This site on a 2OG-Fe dioxygenase family protein from Stenotrophomonas mixes greasy leucines and aromatic rings with charges of both signs, spread over strands, loops and helices. A binder has to displace water from that surface while compensating any polar group it buries. All structures and outcomes here are computed predictions, untested by experiment.

The target sequence is MAIPAAASDALPASDAPPTLPAQHCLGHPLPPARQRGPWPQLFKLDQLGLSSRLLDTLAAHSDALCWDTYDVAQRRRRLIKRHHGILQAPVRTLLDRWDGSEQDPAWLLLLDALPSMLRAAVLRVAPHRRRALRKYGLDRVAPACWNVQPLDDPHFEQPASGDRAPRRTFALLPTALACDADLLRLLAGIAETVHERCGATRLAISLHQMLTLARPHCMAEPAPEGVHQDGADYIVSALVIRRHNIGGGNSRVYHGRGGRLLLSHTLAEGQGLFQPDAGSPLWHEVTAIHADNDAGGERMILGLDIHVLPAGAA

The starting 68-residue minibinder is MDDDDDDDDDEEEFLEYAQDIAENYAKHPDGKGDKDKIEIIRLYYPDDDDEEKVFIIIFQGNNVKIER

A model of the two together, with the target as the first chain:
Amino acid sequence: MAIPAAASDALPASDAPPTLPAQHCLGHPLPPARQRGPWPQLFKLDQLGLSSRLLDTLAAHSDALCWDTYDVAQRRRRLIKRHHGILQAPVRTLLDRWDGSEQDPAWLLLLDALPSMLRAAVLRVAPHRRRALRKYGLDRVAPACWNVQPLDDPHFEQPASGDRAPRRTFALLPTALACDADLLRLLAGIAETVHERCGATRLAISLHQMLTLARPHCMAEPAPEGVHQDGADYIVSALVIRRHNIGGGNSRVYHGRGGRLLLSHTLAEGQGLFQPDAGSPLWHEVTAIHADNDAGGERMILGLDIHVLPAGAA
Amino acid sequence: MDDDDDDDDDEEEFLEYAQDIAENYAKHPDGKGDKDKIEIIRLYYPDDDDEEKVFIIIFQGNNVKIER
């Protein structure tokens, strides 16, 4: 009895019913854009009617974030590619076959084939990002009012892009956060913002909480892809939850594939950046972070990938 | 893209964007900005001569300045 009496098994053919309840939330949208062009929109959390309580709540559950091993694989591949000019052809062939995981049989063959100093450097690559994912379904039920349904799917899919794995699995955002009233109001506010821009009444949002750790004397990359698009219709590329003992982490937005810089800003706690993504001329990156002292530092953010869905049941 | 008329319109629209940031993001409507914190936003407007024009929005508390 997972579905009300009017529904049939054909309707939820792919998945079990969600384990967390949907809630109706009023969304306070961001200020309207006055410009004609697709410009990145800087925002503060209070423009969505929210306070630093949301940031404190998210930061308090950082122990639930799991290490991002996909980041390690991507950084190892990049390191080997940087030295590709001194590598023999068998190493290049192994690197091309390697899927990035330590479970791939090609991994041990690749390690054995690397020069000893490069092998040691590759093995020293350690995880420096932790993250959790929660997907949400959103349906507009009245002006500024959204039904927000947390989902249990831990998979995150993006268009294929360079060394980025197209399908990744992450730990779910814990129940206490996934149903937090202020988090749901954030989602509804962003959803109403998207509605004001394009008329959308149905959205899929992938929410990421990400922590990047800067070890002493080391740089850490919050986004190892460099300048990119995420493949969503709209994004919040970062809403900063915490910045502690770091420099760097400068958000940059570019126009066009030629990479004309438009905006450069280091987001402070409670500040975020909202923009159209795939299909728009906007591309983005965030610079590496470094620790200010021997205790190390960190940058924690909330990221949103927003997909516009067709209205109504298909 | 048309040159002369479009360049004037593009620069005016870019200044509008900078002013919108200054008015809607940088200023606090209730005057409660953090007086001890200085934040700087850099906006880049490419010229046809490939000389970048930088609009610098400097804010501290509720004080905002745009420099070209």

## Variant 1: position 41

The edit is Ile41 to Thr, in the binder's first strand. The starting design has no reliable placement on the target, so Ile41 has no assignable partners. Predicted binding is weaker than at the start. The variant cannot be placed either, so contacts offer no explanation.

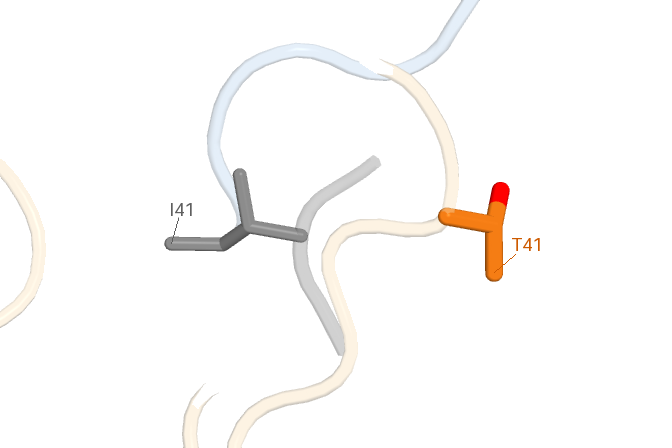
Ile41 to Thr, with the old side chain gray and the new one orange; target residues, blue in the close-ups, are too distant to draw here. Dashes in these pictures mark polar contacts in a single prediction; the text goes by what most predictions agree on, which may be fewer bonds.

## Variant 2: positions 14, 25 and 43

Phe14 to Ile and Tyr25 to Phe in the binder's first helix join Leu43 to Ile in its first strand, all positions without defined contacts. In this model, the edits leave the binder far better at binding, and all are carried forward.

The binder now docks. Ile14 rests on target Trp39, while Ile43 grazes target Leu262 and Leu263. Phe25 nestles against target Leu42, Phe43, Lys44 and Gln271, with a backbone hydrogen bond to Lys44. Losing the hydroxyl may make that ring easier to bury, but the edits' contributions cannot be separated.

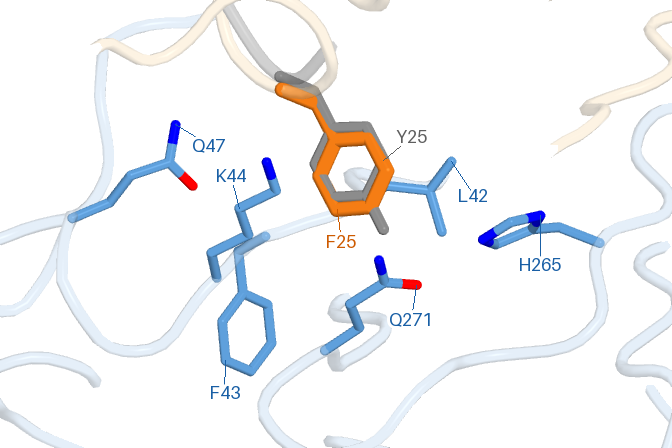
Tyr25 to Phe, with target Leu42, Phe43, Lys44 and Gln271.

## Variant 3: position 31

Gly31 to Tyr changes a binder loop residue with no lasting target contact. The variant is predicted to gain affinity and becomes the best design so far. Tyr31 lies against target Ser52, and binder His28 now meets target Asp46. Replacing flexible glycine may both add contact surface and steady the loop.

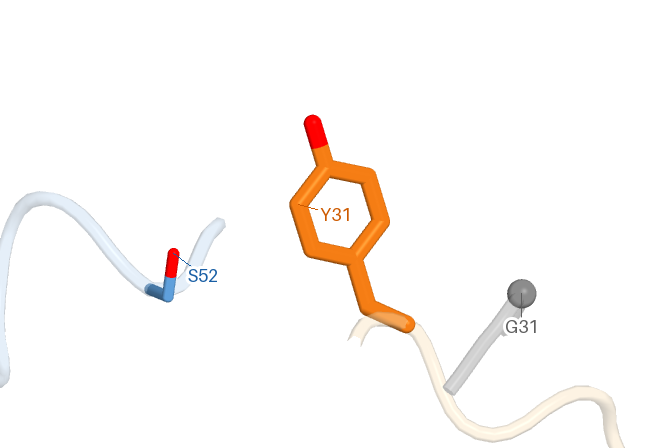
Gly31 to Tyr, with target Ser52.

## Variant 4: positions 30 and 43

Asp30 to Asn accompanies Ile43 to Val. The aspartate brushes target Lys44 and Gln271, and the isoleucine target Leu262 and Leu263. The modelled complex is about as tight as with the best design so far, and neither edit is kept. Asn30 hydrogen-bonds to target Lys44 without evident net benefit, while Val43 retains the glancing contacts.

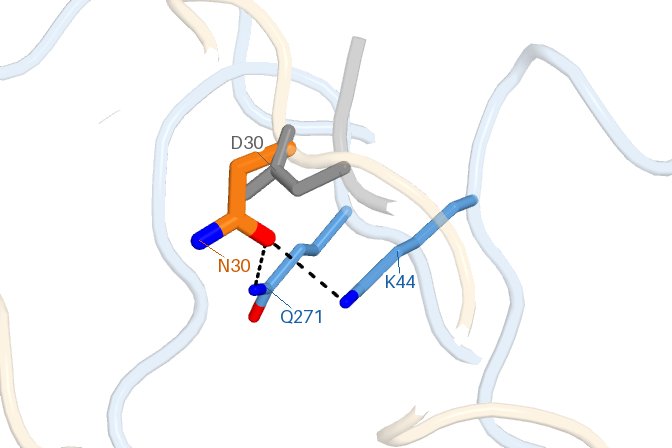
Asp30 to Asn, with target Lys44 and Gln271.

## Variant 5: positions 14, 32 and 41

The edits are Ile14 to Ala, Lys32 to Arg and Ile41 to Thr. Ile14 sits on target Trp39, Lys32 just reaches target Glu269, and Ile41 contacts target Leu42 and His265. Per the model, binding moves sharply downward. No reliable docking remains, perhaps because two hydrophobic contacts are eroded together.

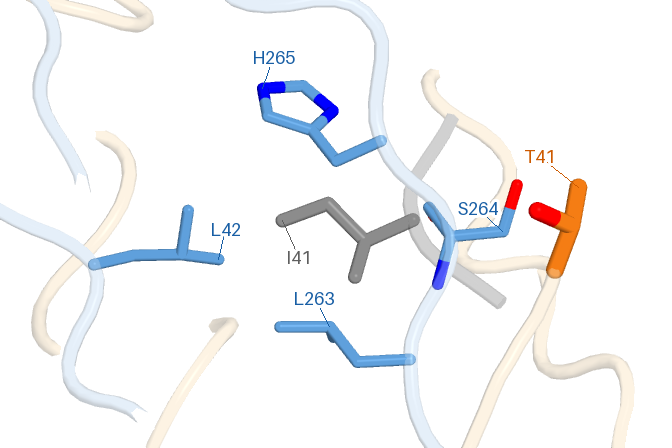
Ile41 to Thr, with target Leu42, Leu263, Ser264 and His265.

## Variant 6: positions 25 and 32

Phe25 to Glu replaces the ring lying among target Leu42, Phe43, Lys44, His265 and Gln271, while Lys32 to Asn changes the light contact with target Glu269. Computed binding is far weaker than for the best design so far. The binder loses its defined position. Putting a carboxylate in the ring's place is probably costly, though that edit is not isolated.

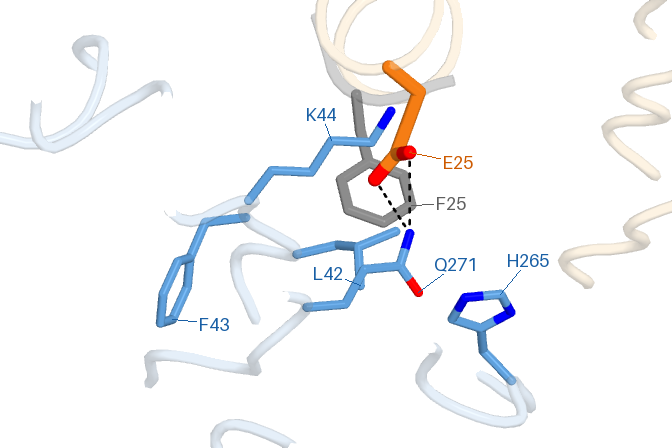
Phe25 to Glu, with target Leu42, Phe43, Lys44, His265 and Gln271.

## Variant 7: positions 28, 46 and 64

His28 to Tyr, Pro46 to Asp and Val64 to Ala come together. His28 hydrogen-bonds to target Lys44 and Asp46 and touches Gln47, Pro46 leans on target Arg260, and Val64 has no steady partner. In this model, the binder becomes far worse at binding. Its placement is uncertain. Disrupted histidine contacts or a destabilized binder sheet could each be responsible.

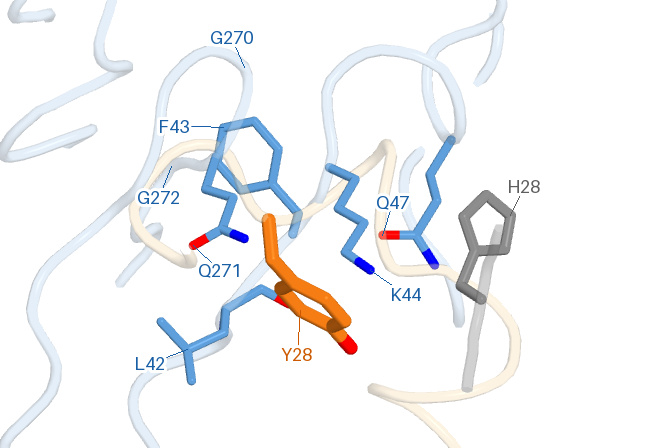
His28 to Tyr, with target Lys44, Gln47 and Gln271.

## Variant 8: positions 32 and 46

Lys32 to Arg and Pro46 to Ile alter residues that respectively graze target Glu269 and rest on target Arg260. The variant is expected to gain affinity, and both edits are kept.

Arg32 forms salt bridges with target Asp56 and Glu269, while Ile46 maintains the Arg260 contact. Binder Lys37 also approaches the like-charged target Arg243. Arginine's broad guanidinium group, able to engage both acids, plausibly drives the gain, although Ile46 may contribute.

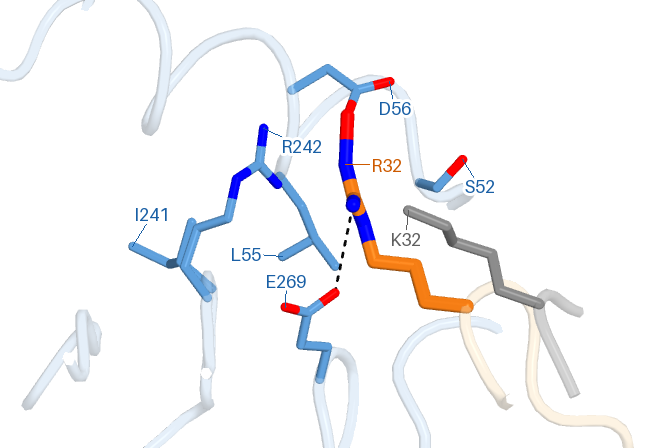
Lys32 to Arg, with target Ser52, Leu55, Asp56 and Glu269.

## Variant 9: positions 41 and 63

Ile41 to Thr changes the contact with target Leu42 and His265, and Asn63 to Asp changes a third-strand residue with no steady partner. The predicted complex is much looser than with the best design so far. Thr41 hydrogen-bonds to target His265 but leaves Leu42, and binder Asp30 gains a salt bridge to target Lys44. These polar additions apparently cannot offset the lost packing and any cost of Asp63.

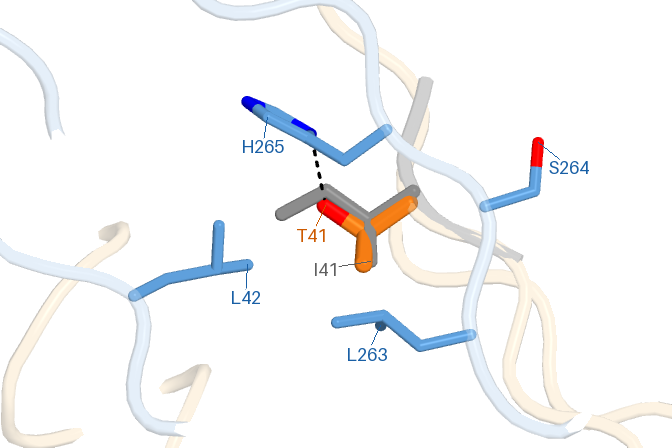
Ile41 to Thr, with target Leu42 and His265.

## Variant 10: positions 40 and 43

Ile40 to Glu is paired with Ile43 to Val in the first strand. Ile40 makes a backbone hydrogen bond to target His265, and Ile43 skims target Leu262 and Leu263. Per the model, binding falls steeply. No convincing complex forms. Since Val43 is tolerated in variant 4, suspicion falls on Glu40.

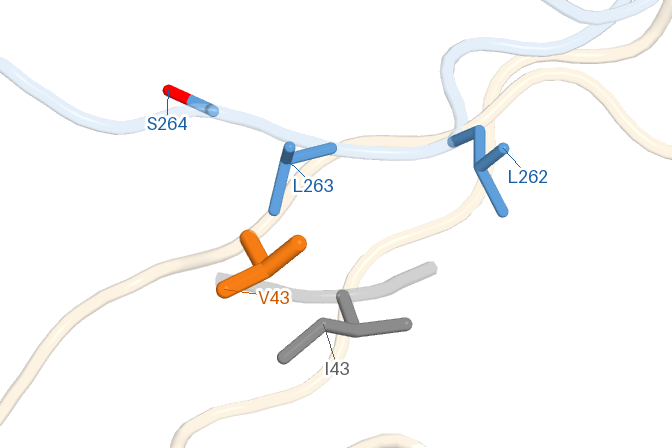
Ile43 to Val, with target Leu262, Leu263 and Ser264.

## Variant 11: positions 41 and 42

The edits are Ile41 to Tyr and Arg42 to Asp. Ile41 fits against target Leu42 and His265, while Arg42 pairs backbone to backbone with target Ser264. Predicted binding is far weaker than for the best design so far. Docking becomes unreliable. The bulky ring may not fit, or aspartate, a poor strand former that also reverses the charge, may upset the pairing.

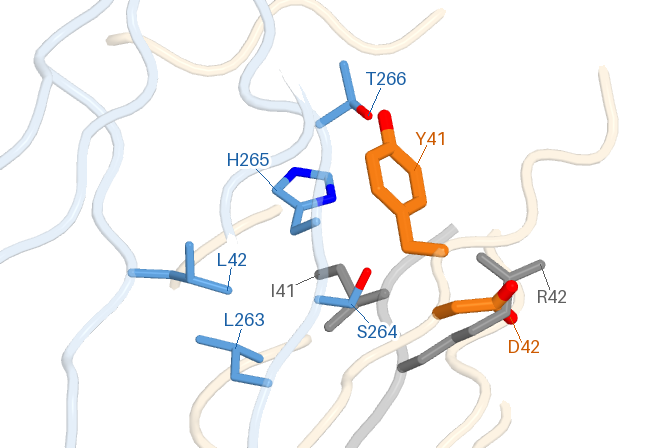
Ile41 to Tyr and Arg42 to Asp, with target Leu42, Ser264 and His265.

## Variant 12: positions 43 and 52

Ile43 to Met changes the light contact with target Leu262 and Leu263, and Glu52 to Gln changes the second strand's salt-bridge partner for target Arg260. In this model, the binder ends up much worse at binding.

Met43 still skims both leucines, but Gln52 only brushes target Arg260 and Leu261. Binder Asn24 loses its hydrogen bond to target Gln47, and binder His28 its packing against target Lys44. The missing salt bridge is a plausible cause, though methionine may share the blame.

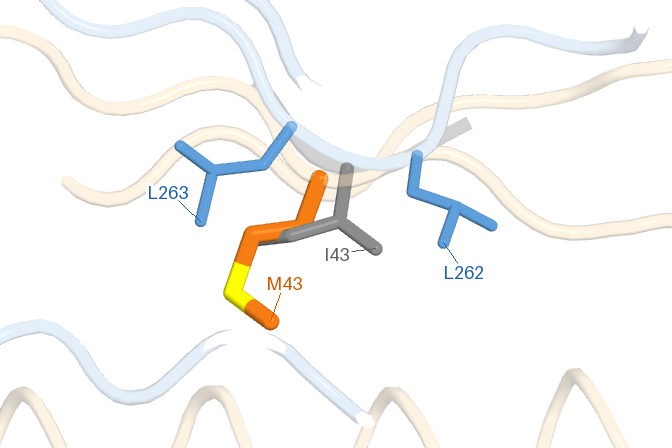
Ile43 to Met, with target Leu262 and Leu263.

## Variant 13: positions 24 and 32

Asn24 to His, in the helix, joins Arg32 to Lys. Asn24 has a backbone hydrogen bond to target Gln47, and Arg32 bridges target Asp56 and Glu269. The variant is predicted to lose a great deal of affinity.

His24 keeps the bond and adds contact with target Pro31, but Lys32 holds neither acid, and binder His28 loses its backbone bond to target Lys44. This supports a role for arginine without isolating it.

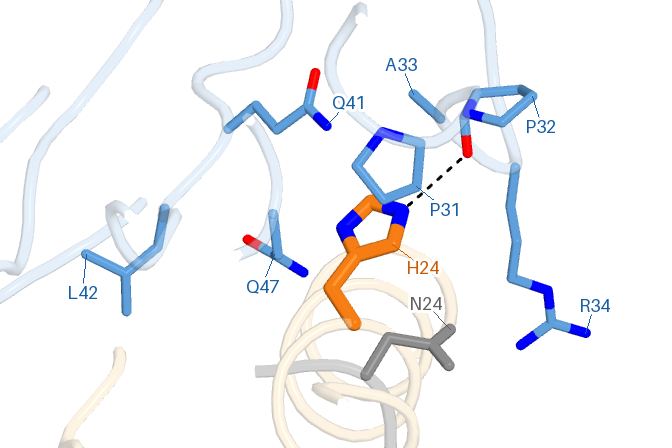
Asn24 to His, with target Pro31, Leu42 and Gln47.

## Variant 14: positions 2, 9 and 40

Asp2 to Ile and Asp9 to Glu change residues without steady target contacts, while Ile40 to Glu changes one whose backbone bonds to target His265. The modelled complex is far looser than with the best design so far. The binder has no settled position, as in variant 10, again suggesting Glu40.

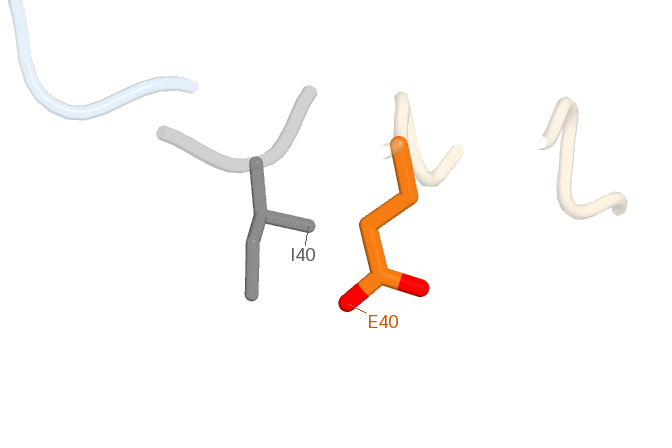
Ile40 to Glu, with no target residue near enough to draw.

## Variant 15: position 41

Ile41 to Thr now stands alone, at the contact with target Leu42 and His265. Per the model, binding moves downward. Thr41 again trades Leu42 packing for a hydrogen bond to His265, and binder Asp30 pairs with target Lys44, but binder Ile40 loses its backbone bond. Threonine has isoleucine's branching, yet seems too small and polar here. The larger drop in variant 9 suggests an added cost of Asp63 that contacts do not explain.

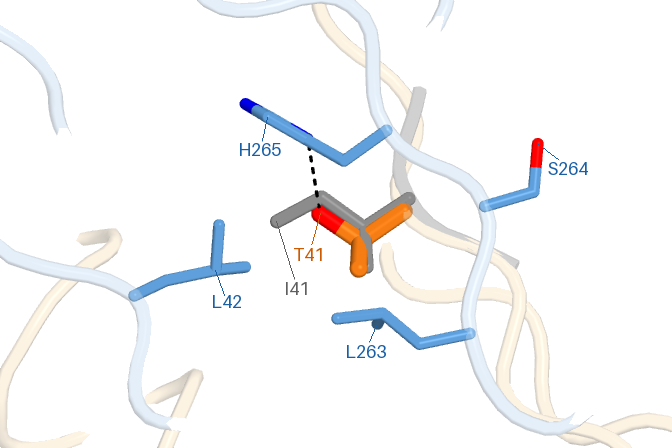
Ile41 to Thr, with target Leu42, Leu263, Ser264 and His265.

## Variant 16: positions 31 and 37

Tyr31 to Glu and Lys37 to Arg are both loop edits. Tyr31 lies against target Asp46 and Ser52, and Lys37 sits near target Arg243. Predicted binding is on par with the best design so far, which is retained. Glu31 contacts target Ser51 and hydrogen-bonds to the backbone and side chain of target Ser52, while Arg37 grazes target Ala268. Hydrogen bonding may substitute for the ring's packing.

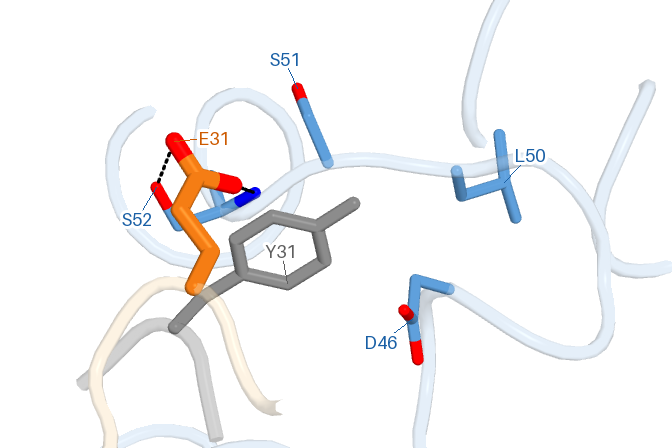
Tyr31 to Glu, with target Asp46, Leu50, Ser51 and Ser52.

## Variant 17: position 40

Ile40 to Glu is made alone, at the residue whose backbone bonds to target His265. In this model, it leaves the binder far worse at binding. Reliable docking disappears, so this edit could account for variants 10 and 14. A backbone contact does not explain a side-chain preference; isoleucine may support the binder's own fold.

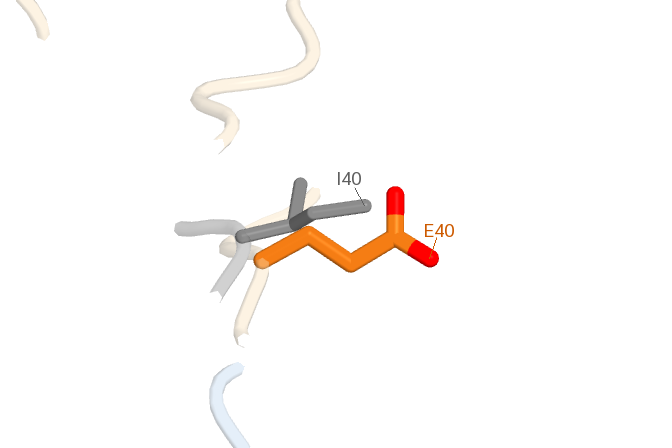
Ile40 to Glu, with no target residue within drawing distance.

## What the target wants

The best design overall is variant 8, predicted to bind far better than the start. It carries Phe14 to Ile, Tyr25 to Phe, Gly31 to Tyr, Lys32 to Arg, Leu43 to Ile and Pro46 to Ile.

Its sequence is MDDDDDDDDDEEEILEYAQDIAENFAKHPDYRGDKDKIEIIRIYYIDDDDEEKVFIIIFQGNNVKIER

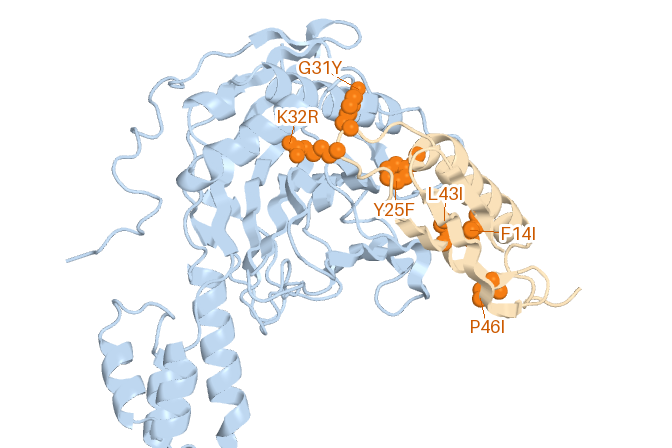
The final complex, with the target pale blue, the binder pale orange and side chains that differ from the start as orange spheres.

The predictions favor a hydrophobic helix face beside a pairing strand. On the helix, binder Ile14 and Tyr17 cover target Trp39, while Ile21 and Phe25 cover target Leu42. The backbone of binder residues 40, 42 and 44 bonds to target His265, Ser264 and Leu262 respectively. Isoleucine is preferred at binder positions 40 and 41, where single edits to glutamate and threonine, respectively, lower predicted binding.

Around that center, the favored design matches polar partners: binder His28 with target Asp46, binder Arg32 with target Asp56 and Glu269, and binder Glu52 with target Arg260, although the evidence comes from combined edits. Position 31 benefits from a side chain that reaches target Ser52, with tyrosine and apparently glutamate both serving. The predictions argue against putting acids in place of Phe25 or Ile40, giving up those salt bridges, or trading central hydrophobic packing for an extra hydrogen bond.